# Reshaping a minibinder against a metal-dependent hydrolase

The target was a metal-dependent hydrolase from an Actinomycetes bacterium, and the binder was a helical miniprotein of 87 residues.

Target sequence: MPASVTKKDEPALVREMLDRLERTDPRAPRSDAALLARAEELIAHYLPGLAPPASVRWVSNQQQRWGSCTVGDRTIRITDRLQHSPDFVINCVLLHELVHLQIPNHSQEFHAAMARYPDLARAEAYLEGFTDATTATRQSR

Starting binder: MSRRARRRLRDFVDEYGEEILGEMAPFVLDMVDFSPPESRRAVRRAFRRAGRNPTRDEIIDIISEYLDDDDLEELMESVEEYIRRRR

Co-folded model of the target and the binder:
């Protein structure tokens, strides 16, 4: 290990490894395979007729966006920061990226599509407070 | 952002010249609207500091600092489509 890694960092490194293993296990509930299945369910409920994405993946190198969509390849990436978030939050972010397969910007049409999701306001409130909740948890101890 | 992606960004900006400079900031701001609050605030602050007419280098630096390689691909596709529709 590099000299800069201490015992206090060791549990975080182990957790990261376990989270990575969960993402790759197709039977795990928060795996990439489970994300693709979730996308198909969201399409069936909210975007009937939309062809499913080619892939949906958790990514570790995306700290600046909740999710992203490459329309040409029909691929979706969701930040692994949300891997253990409530289902209604993951559904919101994933649906947001699925809508981008049809509507590339945050137009009035985009917002109307998202409004069909009943937990939208609740998920948006969670996401808006995400960093504050993480900071508060660390400080409360 | 990777060194390869940053070079691709520079080539993109140079290919389209002044036509692209005024369009990139609005597209970046739209992309980060649904982002972690700290990221959204950081990007908005960077463009506000750069002013109403950011230089080429300011735009490249902001994009390189705050977007990853996949974000850059999405941005360039959006800007190219916008420009194509105007011509």
């Amino acid at each position: 290990m590099p000299a800069s890694v201490t015992k206090k960092d060791e549990p975080a490194l182990v957790r990261e490894m376990l989270d990575r293993l969960e993402r790759t296990d197709p039977r795990a509930p928060r795996s990439d395979a489970a994300l693709l299945a979730r996308a198909e369910e969201l399409i069936a409920h909210y975007l009937p007729g939309l062809a499913p994405p080619a892939s949906v993946r958790w990514v570790s190198n995306q700290q600046q966006r909740w999710g992203s969509c490459t329309v040409g390849d029909r691929t979706i990436r969701i930040t692994d920061r949300l891997q253990h978030s409530p289902d209604f939050v993951i559904n919101c972010v994933l649906l947001h990226e699925l809508v981008h397969l049809q509507i590339p910007n945050h137009s009035q049409e985009f917002h109307a599509a998202m409004a069909r999701y009943p937990d939208l306001a609740r998920a948006e409130a969670y996401l808006e407070g995400f960093t504050d909740a993480t900071t508060a948890t660390r400080q409360s101890r | 952002m990777s060194r390869r992606a940053r070079r691709r960004l520079r080539d993109f900006v140079d290919e389209y010249g002044e036509e692209i400079l005024g369009e990139m900031a609005p597209f970046v701001l739209d992309m980060v609207d649904f982002s972690p609050p700290e990221s959204r605030r950081a990007v908005r602050r960077a463009f506000r500091r750069a002013g109403r007419n950011p230089t080429r280098d300011e735009i490249i630096d902001i994009i390189s600092e705050y977007l990853d390689d996949d974000d850059l691909e999405e941005l360039m596709e959006s800007v190219e489509e916008y420009i194509r529709r105007r011509r």

The site on the target included a loop carrying Gln64, Arg65 and Trp66, nearby helical residues such as Val93, His96 and Leu127, and further charges at Arg77, Arg81 and Glu128. All structures and outcomes here came from computation rather than measurement. Each variant was built on and compared with the reference, meaning the best binder up to that point.

## Variant 1

Isoleucine in place of Asp33, with asparagine in place of Ser39, was far inferior to the starting binder by the score. Asp33 had only grazed the target's His106, while Ser39 had hydrogen-bonded to its Gln64. No reliable pose emerged to show which swap mattered.

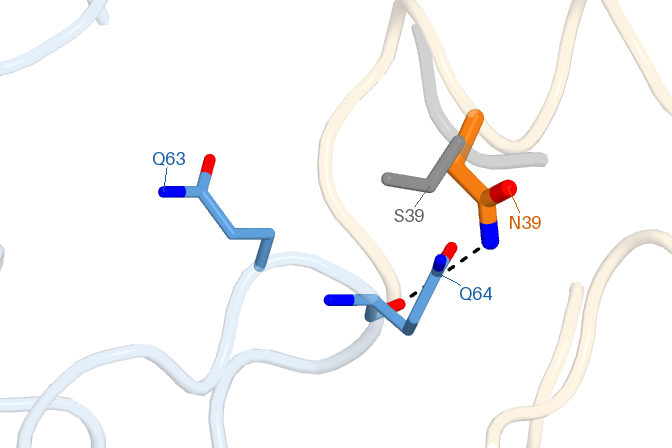
Asparagine (orange) in place of Ser39 (gray), with target Gln63 and Gln64 in blue. Only one of the repeated predictions is pictured each time, with dashes for its possible hydrogen bonds; only those that persist from model to model count as bonds in the text.

## Variant 2

With arginine in place of Phe34 and asparagine in place of Glu74, the score fell steeply. Phe34, on a binder loop, had nestled against target Trp66, Val93, His96 and Leu127, and Glu74 had formed a salt bridge with target Arg65. The binder could no longer be placed confidently, perhaps because that largely nonpolar patch suited a charge poorly.

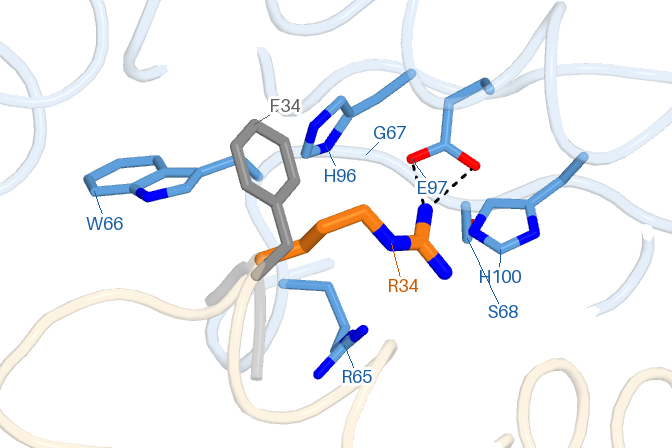
Arginine in place of Phe34, with target Trp66, His96 and Glu97.

## Variant 3

Methionine in place of Asp68 and leucine in place of Asp70 left the score about level and were not kept. Met68 rested against target Asn61, while Leu70 traded a salt bridge with target Arg77 for packing. The new contacts may have offset the losses, which included hydrogen bonds from Ser35 and Ser39 to target Gln64.

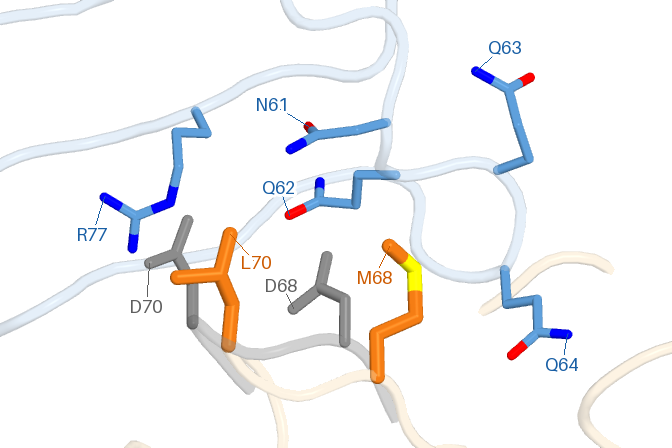
Leucine in place of Asp70 and methionine in place of Asp68, with target Asn61 and Arg77.

## Variant 4

Aspartate in place of Glu65 and asparagine in place of Asp68 proved superior by the score, giving a new reference. Position 65 had no steady target contact before or after, and position 68 still only brushed target Asn61 and Gln62. Ser39 even lost a hydrogen bond to target Gln64, so the contacts did not explain the gain.

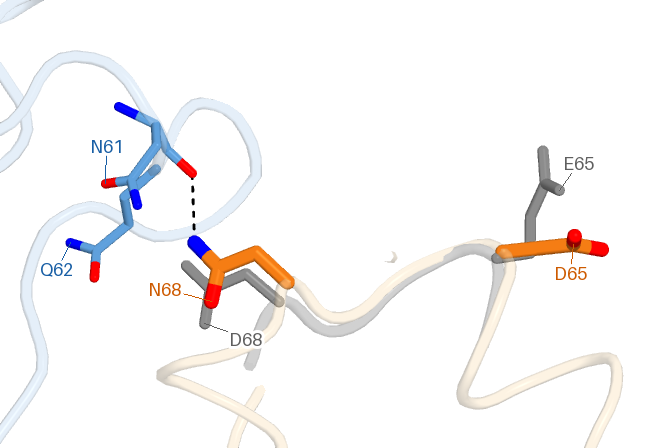
Asparagine in place of Asp68 and aspartate in place of Glu65, with target Asn61 and Gln62.

## Variant 5

Glutamine in place of Glu74, with leucine in place of Ser78, roughly tied the reference and did not replace it. In the binder's fifth helix, position 74 exchanged its salt bridge for hydrogen bonds to the target's Arg65 and Cys69 backbone. Leu78 reached target Pro104, with no net benefit from the pair.

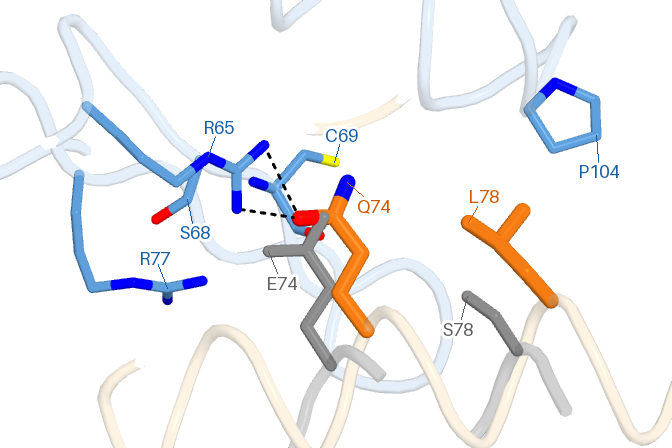
Glutamine in place of Glu74 and leucine in place of Ser78, with target Arg65, Cys69 and Pro104.

## Variant 6

By the score, glycine in place of Phe34 with leucine in place of Glu74 was inferior. The pose shifted, and Gly34 made a backbone-to-backbone hydrogen bond with target Trp66. Leu74 lay against target His100 and Pro104. These contacts apparently could not make up for the missing aromatic ring and salt bridge.

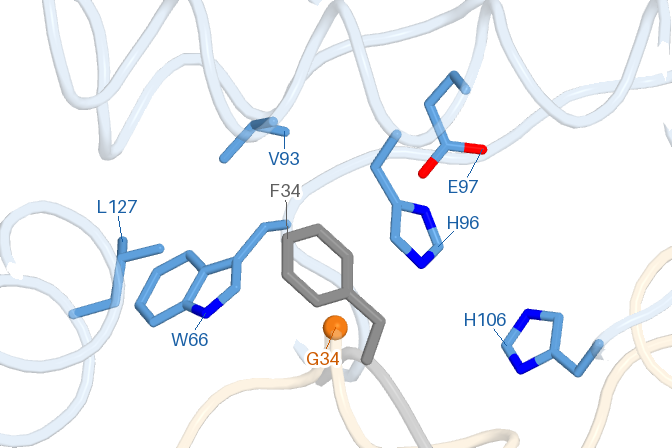
Glycine in place of Phe34, with target Trp66, Val93, His96 and Leu127.

## Variant 7

Tyrosine in place of both Met31 and Arg40 gave an inferior score. Tyr31 stayed against target Arg65 and added a hydrogen bond, while Tyr40 leaned on target Gln64 and Arg65. The cost may have been electrostatic: the salt bridge to target Glu128 was gone, and the binder's Glu74 now sat near the like-charged target Glu97.

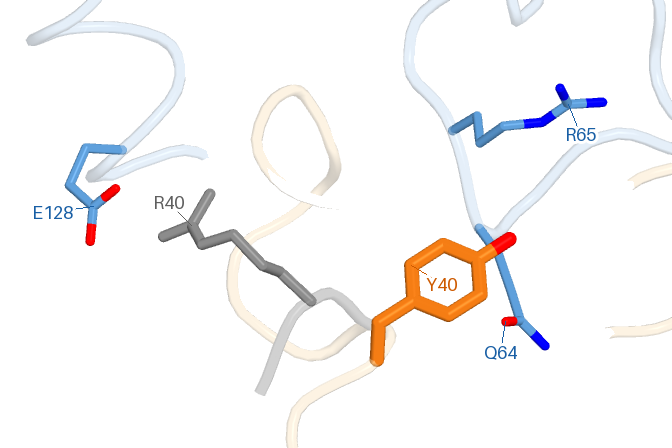
Tyrosine in place of Arg40, with target Gln64, Arg65 and Glu128.

## Variant 8

Valine in place of Pro36 and alanine in place of Asp70 made a greatly inferior variant with no dependable pose. Pro36 had fitted against target Gln64, Arg65 and Trp66, whereas Asp70 scarcely reached target Arg77 in this reference. That hinted at the proline as the larger loss, without isolating it.

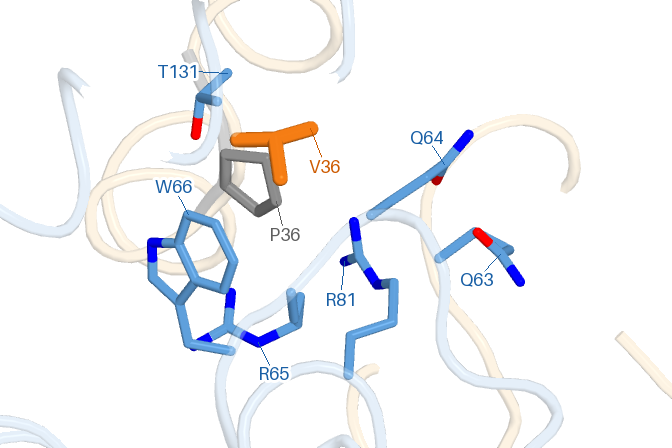
Valine in place of Pro36, with target Gln64, Arg65 and Trp66.

## Variant 9

Glutamine in place of Phe34 and asparagine in place of Asp70 scored far below the reference. The binder's placement became uncertain. Asp70 had made little contact, so a polar amide facing the target's nonpolar patch was the likelier problem.

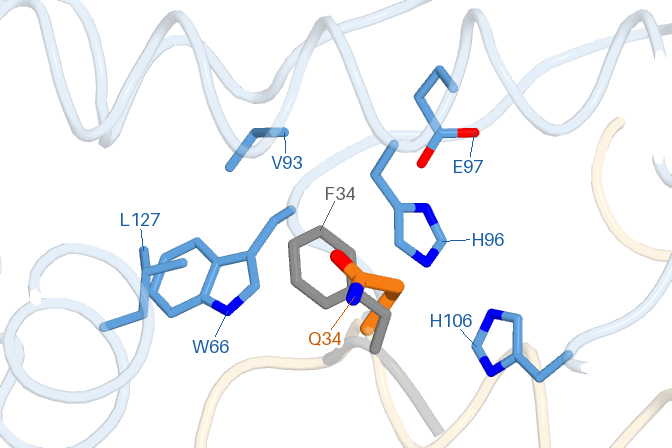
Glutamine in place of Phe34, with target Trp66, Val93 and Leu127.

## Variant 10

The pairing of glutamate in place of Met31 with leucine in place of Pro37 was markedly inferior by the score. Met31 had lain against target Arg65, and Pro37 against target Glu128. No trustworthy complex was predicted, possibly because that packing was disturbed or the start of the binder's third helix loosened.

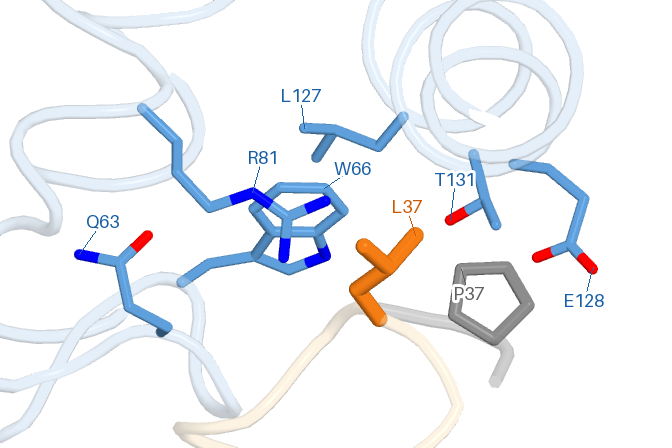
Leucine in place of Pro37, overlaid on the reference pose, with target Leu127, Glu128 and Thr131.

## Variant 11

Glutamate in place of Ser35 and tryptophan in place of Pro36 sent the score sharply down. Ser35 had hydrogen-bonded through its backbone to target Trp66, which Pro36 also touched. Added bulk and the loss of proline's rigidity may have disrupted this loop, though no firm pose was available to check.

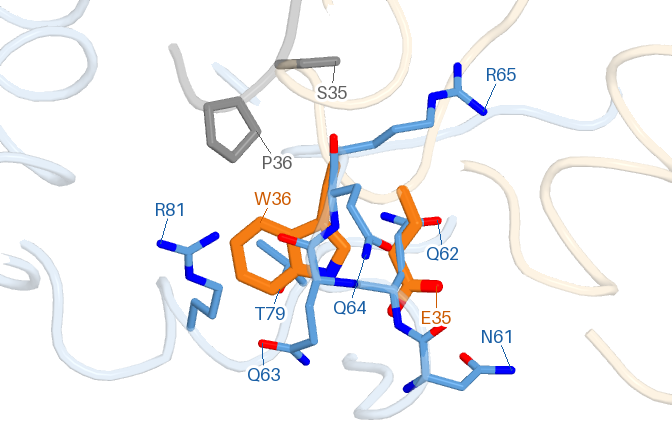
Tryptophan in place of Pro36 and glutamate in place of Ser35, overlaid on the reference pose, with target Gln64 and Arg65.

## Variant 12

Threonine in place of Ser39 and glutamine in place of Glu74 were superior by the score, and both were carried forward. Thr39 preserved the serine's contacts with target Gln64, while Gln74 gave up the salt bridge and settled against target His100. The pose shifted, bringing Phe34 to target Cys92, Asp70 to target Cys69, and Ser35 into a hydrogen bond with target Arg65. Gln74 had only tied when paired with Leu78, so the gain could not be assigned to it alone.

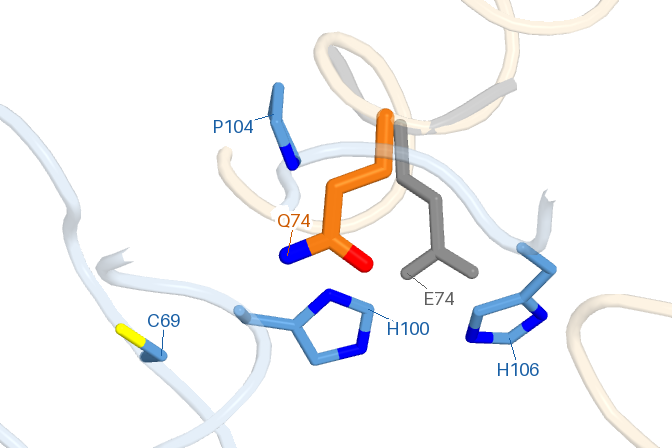
Glutamine in place of Glu74, with the old binder overlaid on the new pose beside target Cys69, His100 and Pro104.

## Variant 13

Against the new reference, glutamate in place of Phe34 with tyrosine in place of Pro36 was far inferior. Both original residues had pressed against target Trp66. Putting a charge at one position and a larger ring at the other probably spoiled that fit, and no credible pose remained.

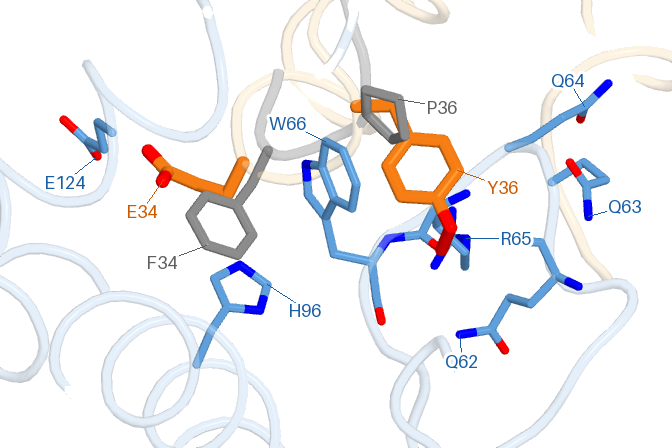
Tyrosine in place of Pro36 and glutamate in place of Phe34, with target Arg65, Trp66 and His96.

## Variant 14

Isoleucine in place of Met31 and glycine in place of Pro36 produced a much inferior score. Met31 had offered a backbone hydrogen bond to target Arg65, and Pro36 had hugged the same target loop. The pose was unresolved, plausibly because glycine supplied neither proline's packing surface nor its stiffness.

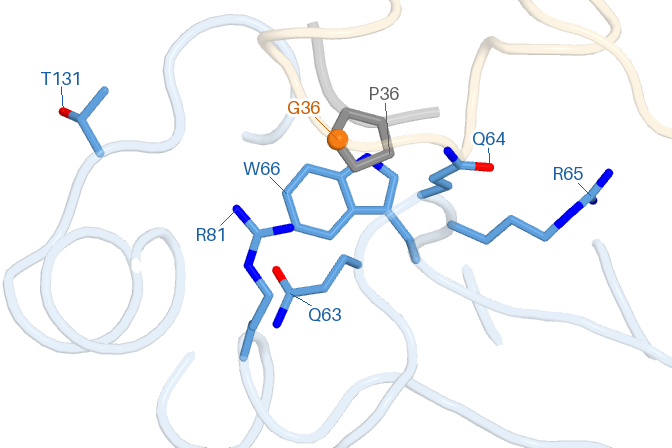
Glycine in place of Pro36, with target Gln64, Arg65 and Trp66.

## Variant 15

With aspartate in place of Glu38 and arginine in place of Gln74, the variant was superior by the score and became the reference. Arg74 remained against target His100 and hydrogen-bonded to it and to the backbone of target Cys69 and Pro104. Arginine's reach and hydrogen-bond donors seemed well matched to this spot.

The shorter Asp38 lost the salt bridge to target Arg81 and the contact with target Thr131. Elsewhere, Asp65 gained a backbone hydrogen bond to target Gln64, and Ser35 lost its bond to target Arg65. The contacts pointed to Arg74, although it was never tested alone.

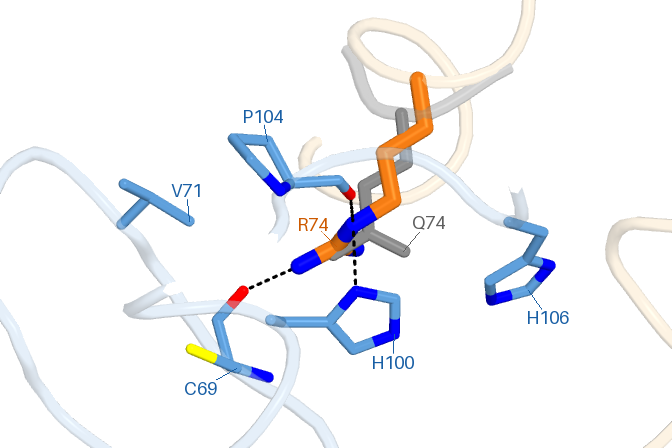
Arginine in place of Gln74, with target Cys69, His100 and Pro104.

## Variant 16

Aspartate in place of Ser35 and methionine in place of Tyr66 came out inferior by the score. Asp35 formed a salt bridge with target Arg65, and the backbone of Met66 bonded to the same residue, but Asp65 lost its bond to target Gln64. An added charge pair thus did not guarantee better predicted binding.

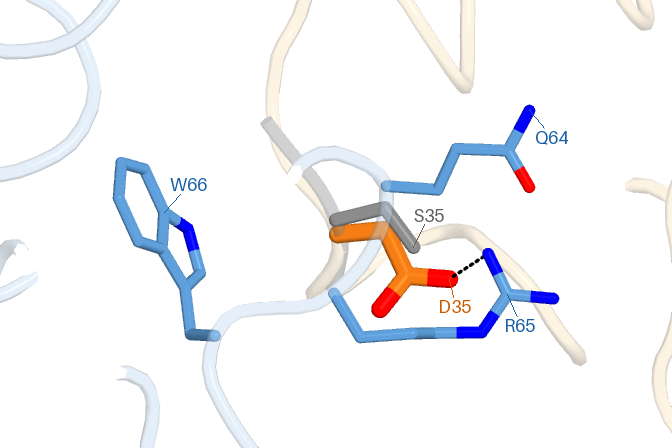
Aspartate in place of Ser35, with target Gln64, Arg65 and Trp66.

## Variant 17

Alanine in place of Pro36 and methionine in place of Pro37 were far inferior as a pair. The prolines had met the target's Trp66 loop and Glu128, respectively. The binder had no well-defined placement without them, suggesting that they helped shape the turn into its third helix.

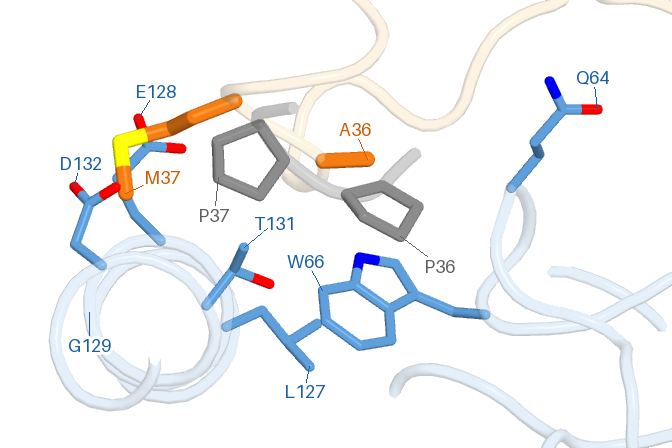
Methionine in place of Pro37 and alanine in place of Pro36, overlaid on the reference pose, with target Trp66 and Glu128.

## Variant 18

For glutamine in place of Phe34 and tryptophan in place of Asp70, the score was greatly inferior. By now Asp70 touched target Cys69, hydrogen-bonded to target Thr70 and formed a salt bridge with target Arg77. Either its removal or that of the Phe34 ring could have explained the lack of a reliable pose.

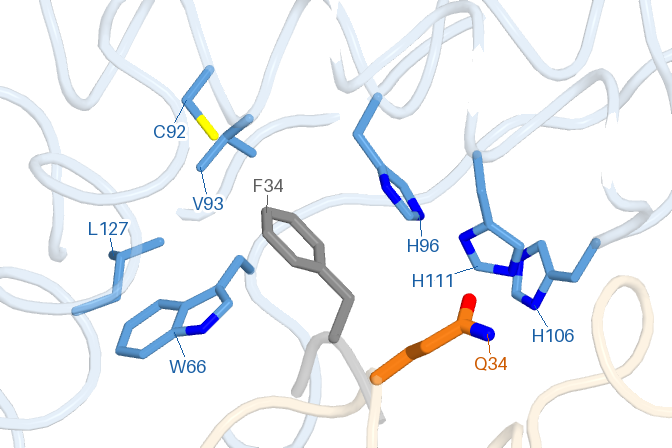
Glutamine in place of Phe34, overlaid on the reference pose, with target Trp66, Cys92, Val93 and Leu127.

## What the predictions favored

Variant 15 was the best overall, far superior to the start by the score and with a confidently predicted interface. Its changes were Asp38, Thr39, Asp65, Asn68 and Arg74.

Final binder: MSRRARRRLRDFVDEYGEEILGEMAPFVLDMVDFSPPDTRRAVRRAFRRAGRNPTRDEIIDIISDYLNDDDLERLMESVEEYIRRRR

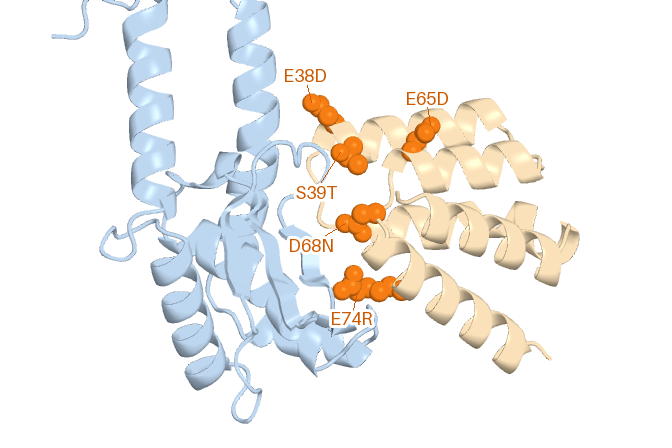
The final complex, with the target pale blue, the binder pale orange and side chains that differ from the start as orange spheres.

The predictions favored phenylalanine at binder position 34, against target Trp66, Cys92, Val93, His96 and Leu127, and proline at 36, against the target's loop from Gln64 to Trp66. Every variant that replaced either was inferior, though each carried a second swap. Nearby, the best design held Met31 by target Arg65, Pro37 and a positive Arg40 by target Glu128, and a small hydroxyl side chain at 39 by target Gln64.

On the binder's fifth helix, the favored arrangement had aspartates at 70 and 71 facing target Arg77 and Arg65, although leucine at 70 was tolerated early on. Position 74 did best with arginine, a long hydrogen-bond donor reaching target Cys69, His100 and Pro104. The predictions argued against polar, charged or absent side chains at 34, against replacing either proline, and against adding acidic residues at 35.